# Side-chain variation in a nanobody designed against the PRC barrel of RimM

The starting design is a 119-residue nanobody modelled against the PRC barrel domain of the ribosome maturation factor RimM from Synechococcus sp., with its CDR3 lying along a strand of the barrel. The structures are computed rather than measured, so every effect on binding described here is a prediction.

Target sequence: PEEYHYSDLIGLAVYHQGRLLGHVSAIWAAGQDVLEIATPDKRQVLIPFVKALVPVVDLEKGELQVQPPPGL

Starting design: EVQLVESGGGLVQPGRSLTLSCAASGFTVSSYGMGWYRQAPGKQRELVAAILGNGILQADSVKGRFTISRDNAKNSIYLQMNSLRPEDTALYYCARMPETGGMYVADVWGQGTQVTVSS

Residues are numbered sequentially along each chain, not by an antibody scheme. In the binder's CDR3, Y104 and A106 form backbone-to-backbone hydrogen bonds with target L46 and Q44, respectively. Beside them, binder M103 rests against target H16, V45 and I47, and binder V105 against target R43 and V45. Framework residue L47 meets target W28 and L46, while L57 in CDR2 covers target A30 and V34. Each step makes one or more replacements in the parent, meaning the best design so far, and is judged against it.

(1) Replacing V with E at position 105 in CDR3 is expected to help greatly. Like valine, the glutamate lies against target R43 and V45, but its carboxylate also forms a salt bridge with R43. Binder framework residue R45 gains a backbone hydrogen bond to target Q44 as well. The likely advantage is that glutamate answers the arginine's positive charge while its methylene groups preserve the packing. This variant becomes the parent.

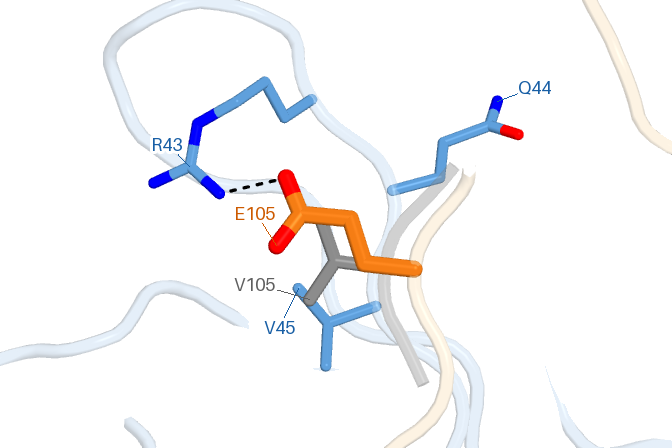
V to E at position 105 beside target R43, Q44 and V45, with the old side chain in gray, the new one in orange and target residues in blue. These views use one predicted model apiece and draw its polar contacts as dashes; the text goes by what most predictions agree on, which may be fewer bonds.

(2) M to L at position 97 in CDR3 is expected to make little difference. The methionine reaches target L46, whereas the shorter, branched leucine makes no lasting contact with the target. That contact appears dispensable, perhaps because other binder residues also cover L46. The parent keeps M97.

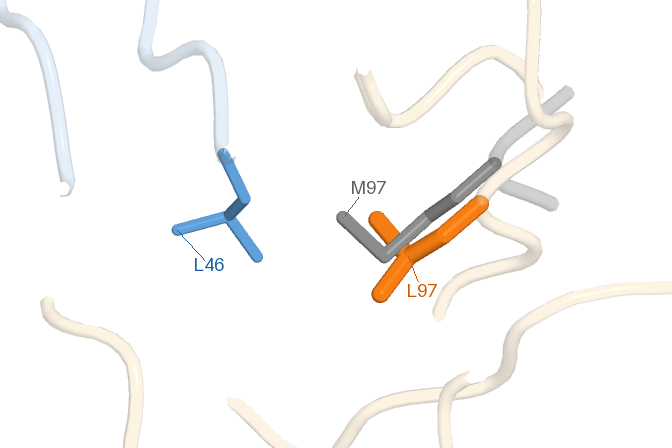
M to L at position 97, shown with target L46.

(3) Three replacements, N to D at position 54, G to L at position 55 and E to T at position 105, are together expected to help. In CDR2, N54 and G55 only graze target Q32. Afterwards D54 has no stable contact, but L55 settles against target Q32 and P48, and binder L57 gains contact with target A30. In CDR3, T105 merely brushes target R43, Q44 and V45, and both the salt bridge and the hydrogen bond from binder R45 disappear. The new leucine packing plausibly outweighs these losses, although the step isolates no single replacement. All three are carried forward.

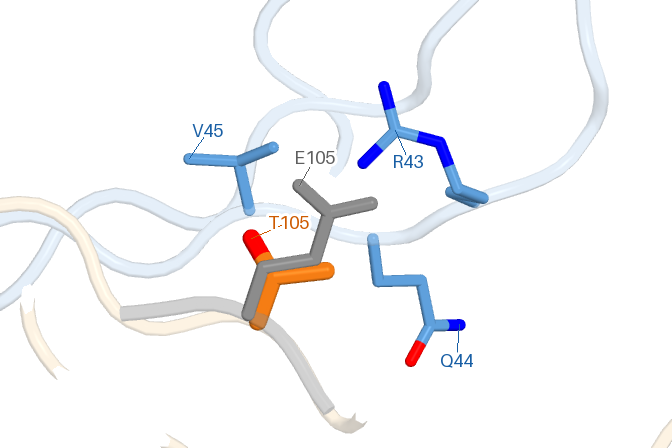
E to T at position 105, shown with target R43, Q44 and V45.

(4) Q to Y at position 58 in CDR2, combined with P to E at position 98 in CDR3, is expected to hurt badly. Residue 58 only skims target W28 in either form, and residue 98 has no consistent partner on the target before or after. Binder L57 loses target A30, but the contacts hardly explain so large an effect. One possibility is that the rigid proline helps to shape CDR3. The parent is retained.

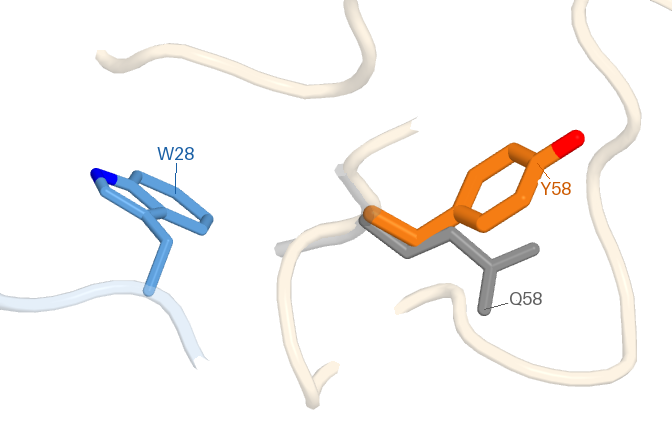
Q to Y at position 58, shown with target W28.

(5) Changing Y to L at position 104 and T to L at position 105 is also expected to hurt considerably. L104 keeps the backbone hydrogen bond with target L46 and adds packing against it, while L105 lies on target R43 and V45. Elsewhere, binder L52 and M97 both lose target L46, and target A30 passes from binder L57 to L55. The local hydrophobic gains may therefore come at the expense of the surrounding fit. Neither replacement is kept.

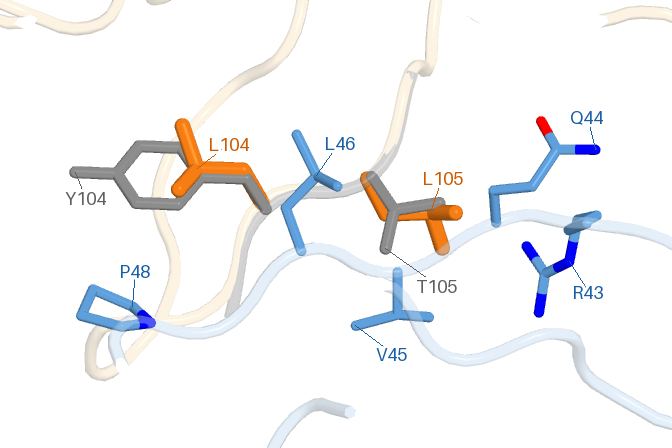
Y to L at position 104 and T to L at position 105, shown with target R43 through L46 and P48.

(6) This step combines L to F at position 55, L to M at position 57 and M to V at position 103, and is expected to hurt severely. In the parent, L55 contacts target Q32 and P48, L57 contacts target W28, A30 and V34, and M103 contacts target V45 and I47. The variant cannot be placed reliably on the target, so its contacts are unknown. All three side chains remain hydrophobic, which suggests that shape matters at one or more of these sites. The parent stands.

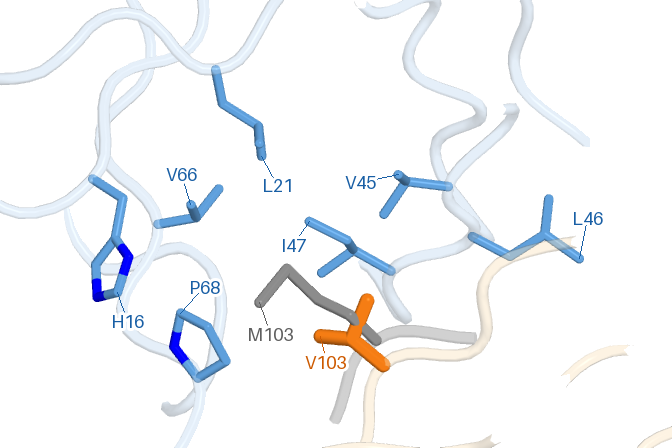
M to V at position 103, shown with target residues including H16, V45 and I47.

(7) Within CDR2, L to Q at position 55 together with A to V at position 59 is expected to hurt greatly. Q55 exchanges the leucine's packing on target Q32 and P48 for a hydrogen bond to Q32. V59 sits against target W28, as the alanine does. Lost nonpolar contact, extra bulk beside the tryptophan, or both could be responsible, and the pair is dropped.

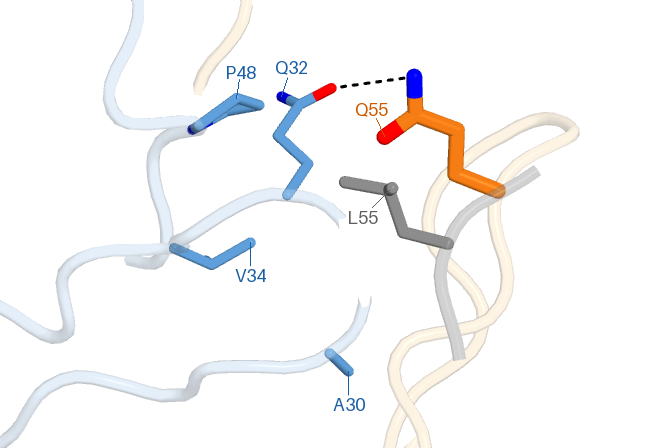
L to Q at position 55, shown with target A30, Q32, V34 and P48.

(8) G to D at position 101, Y to F at position 104 and T to Y at position 105 are jointly expected to hurt. G101 lightly touches target L53, P68 and P69, whereas D101 leans on target H16 and hydrogen-bonds to it. F104 preserves the backbone bond with target L46, and Y105 covers target R43 and V45. These added contacts do not account for the decline, which might reflect the loss of glycine's flexibility or of the hydroxyl at position 104. The parent is unchanged.

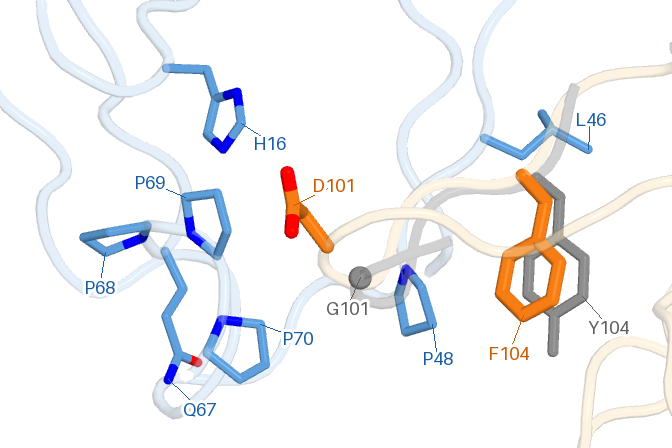
G to D at position 101 and Y to F at position 104, shown with target residues including H16, L46, P68 and P69.

(9) On its own, L to Q at position 55 is expected to hurt. The glutamine still lies against target Q32 and hydrogen-bonds to its backbone, but no longer packs against target P48. A polar amide thus seems a poor substitute for leucine beside the nonpolar proline ring. The penalty is milder than in step 7, suggesting that V59 adds a cost of its own there. L55 stays.

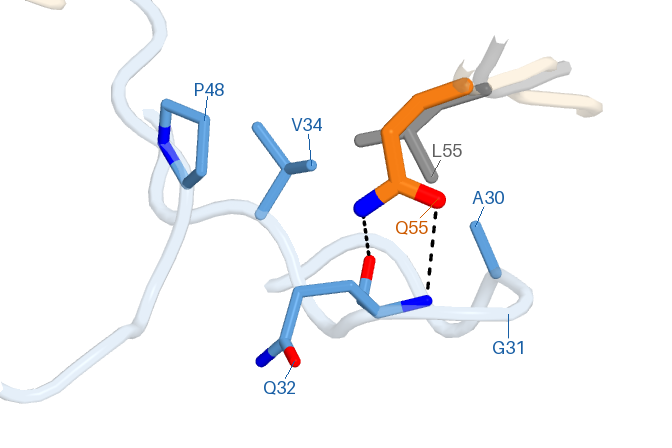
L to Q at position 55, shown with target A30, G31, Q32, V34 and P48.

(10) No appreciable change is expected from D to E at position 54 with M to L at position 97. Neither acidic residue at position 54 engages the target steadily, and L97 only brushes target L46, where methionine makes fuller contact. As in step 2, loosening this contact seems to cost little. The parent remains in place.

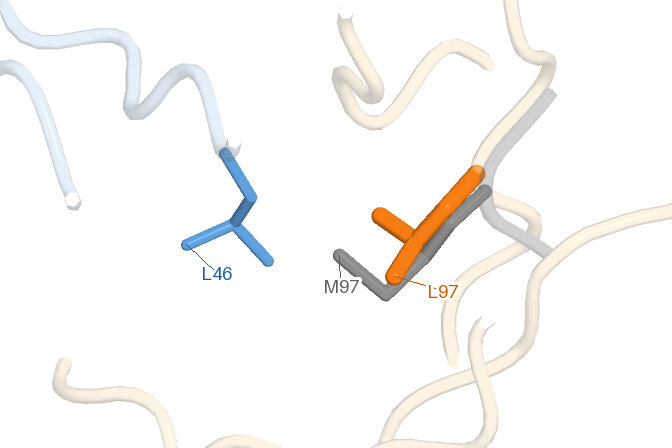
M to L at position 97, shown with target L46.

(11) L to R at position 52, G to S at position 102 and T to R at position 105 are expected to hurt severely as a group. In the parent, L52 of CDR2 rests on target L46, G102 skims target L46, I47, P48 and L53, and T105 lies lightly along target R43 to V45. No dependable bound arrangement emerges for the variant. Arginine would bring charge to a hydrophobic patch at position 52 and could repel target R43 from position 105, but both explanations are inferred from the parent. None of the three is kept.

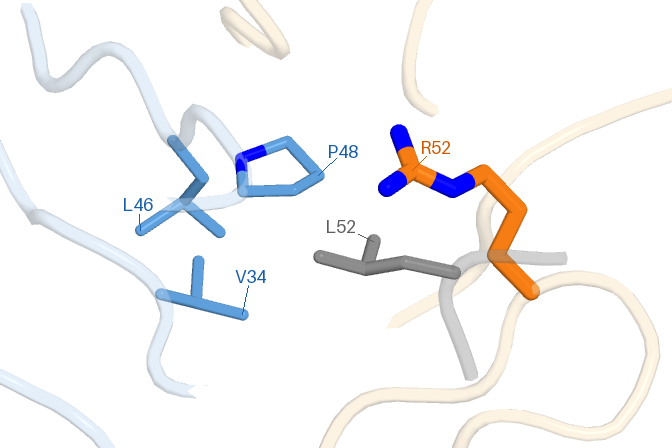
L to R at position 52, with the variant laid onto the parent's pose beside target V34, L46 and P48.

(12) Combining L to V at position 52, L to I at position 55 and G to E at position 102 is expected to hurt substantially. The shorter V52 scarcely reaches target L46, I55 keeps target Q32 but trades P48 for V34, and binder L57 loses target A30. E102 presses against target L53 and P69, nonpolar neighbours that offer its charge no partner. Looser CDR2 packing and a poorly placed carboxylate may both contribute. The variant is set aside.

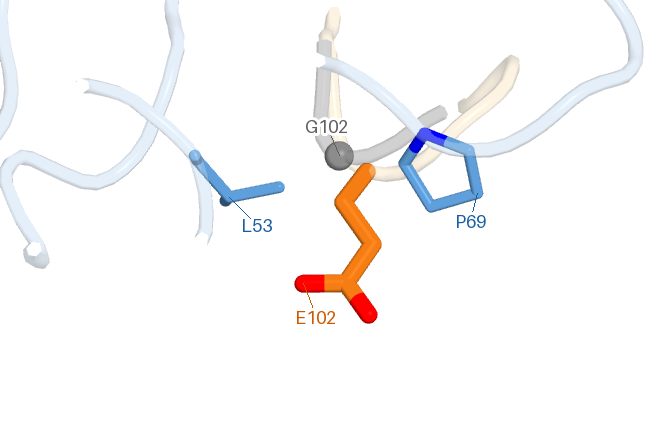
G to E at position 102, shown with target L53 and P69.

(13) In CDR3, G to M at position 101 with M to F at position 103 is expected to hurt. M101 turns the glycine's glancing contacts into packing on target P68 and L72, and F103 adds target V66 to the existing contacts with V45 and I47. The larger contact area leaves the result unexplained. Step 8 also removes G101 and also fares worse, which hints at a role for glycine, though neither step tests it alone. The parent is retained.

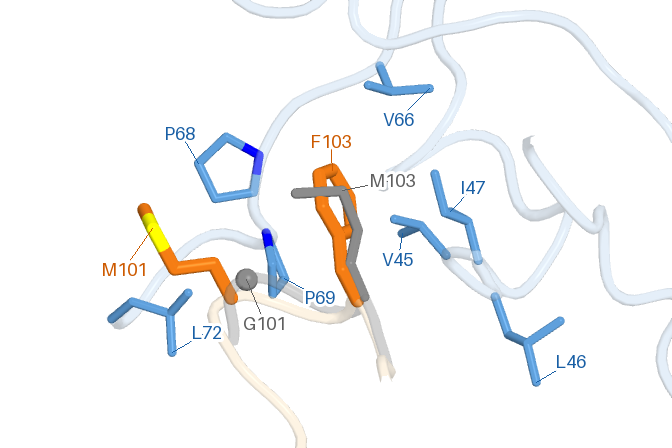
M to F at position 103 and G to M at position 101, shown with target residues including V45, I47, V66, P68 and L72.

(14) Q to I at position 58 with T to E at position 105 is expected to help. I58, like the glutamine, only grazes target W28. E105 restores the packing on target R43 and V45 and the salt bridge with R43, and binder R45 regains its backbone hydrogen bond to target Q44. Since step 1 shows the same interactions arising from glutamate alone, it is the likelier source of the gain, although I58 may contribute. Both replacements enter the new parent.

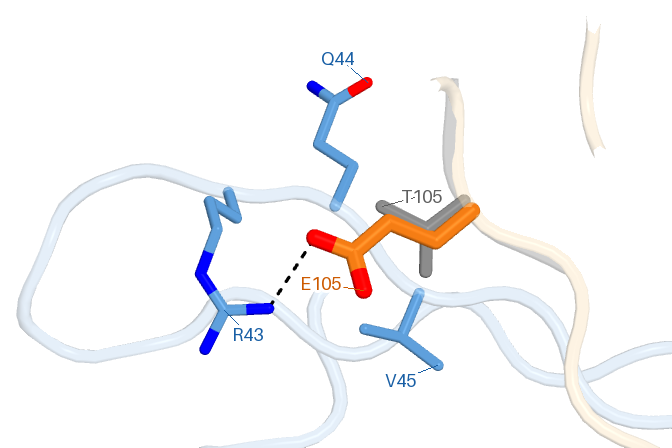
T to E at position 105, shown with target R43, Q44 and V45.

(15) Replacing A with V at position 59 and E with W at position 105 is expected to hurt greatly. V59 stays against target W28. W105 spreads over target T39, R43, V45 and L72 but cannot form the salt bridge, and binder M103 loses target H16. Broad aromatic contact probably fails to make up for the charge pair, though V59, already suspect from steps 7 and 9, may share the blame. Neither is carried forward.

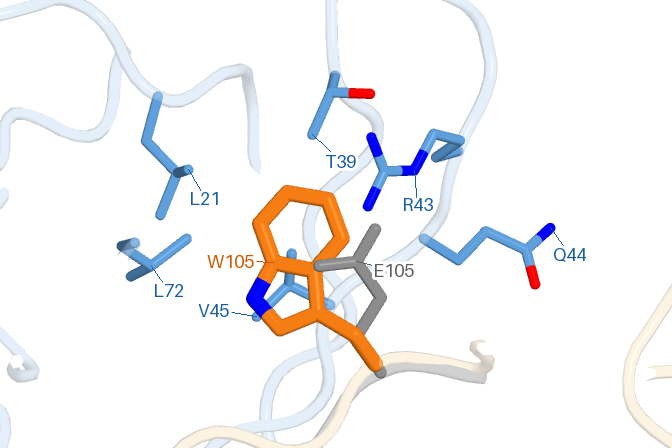
E to W at position 105, shown with target residues including T39, R43, V45 and L72.

(16) M to I at position 97 is expected to leave binding essentially unchanged. Isoleucine gives up the contact with target L46, while binder Y104 picks up one with target P48. Together with the leucine variants, this suggests that position 97 accepts several aliphatic side chains. The parent keeps its methionine.

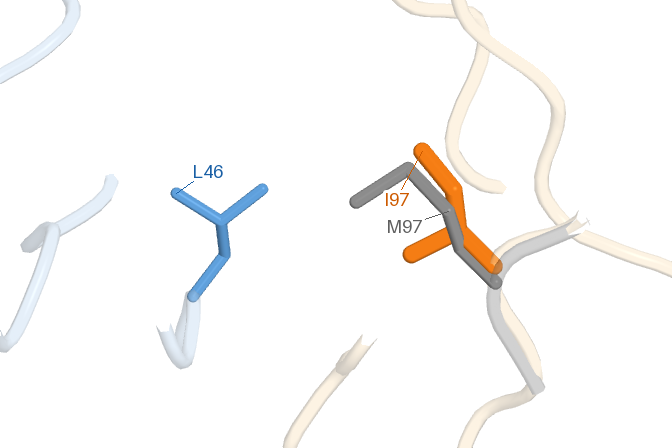
M to I at position 97, shown with target L46.

The best design overall is that of step 14. It differs from the start by N to D at position 54, G to L at position 55, Q to I at position 58 and V to E at position 105. Its interface is modelled with confidence, and it is predicted to bind far better than the starting design.

Final design: EVQLVESGGGLVQPGRSLTLSCAASGFTVSSYGMGWYRQAPGKQRELVAAILGDLILIADSVKGRFTISRDNAKNSIYLQMNSLRPEDTALYYCARMPETGGMYEADVWGQGTQVTVSS

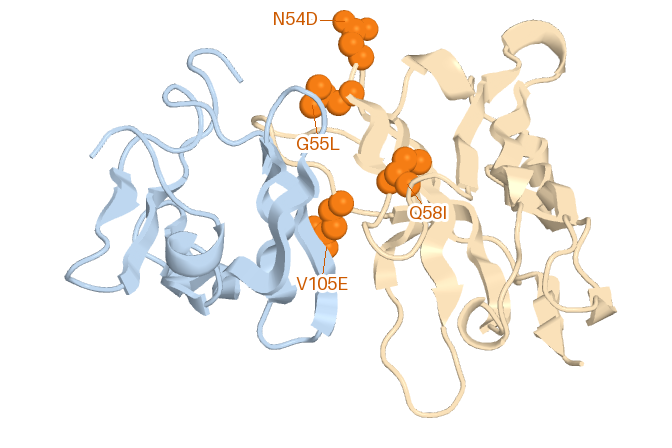
The whole final complex, with the target in pale blue, the binder in pale orange and the side chains that differ from the start as orange spheres.

The predictions favor a binder that pairs its CDR3 backbone with the target strand, as Y104 does with target L46, and presents glutamate at position 105 to target R43. Around this pairing they favor aliphatic side chains: M103 against target H16, V45 and I47, L47 and L52 against target L46, and L57 against target W28, A30 and V34. Leucine is preferred to glutamine at position 55, beside target Q32, and the small alanine appears to suit position 59, beside target W28. Binder positions 54 and 97 tolerate the conservative replacements tried.

On the less direct evidence of combined replacements, the predictions disfavor a positive or bulky residue at binder position 105, a charged or shortened side chain at position 52, and the loss of P98, G101, G102 or Y104. Several variants gain contacts and still fare worse, so this surface appears to reward matched charge and shape more than added bulk.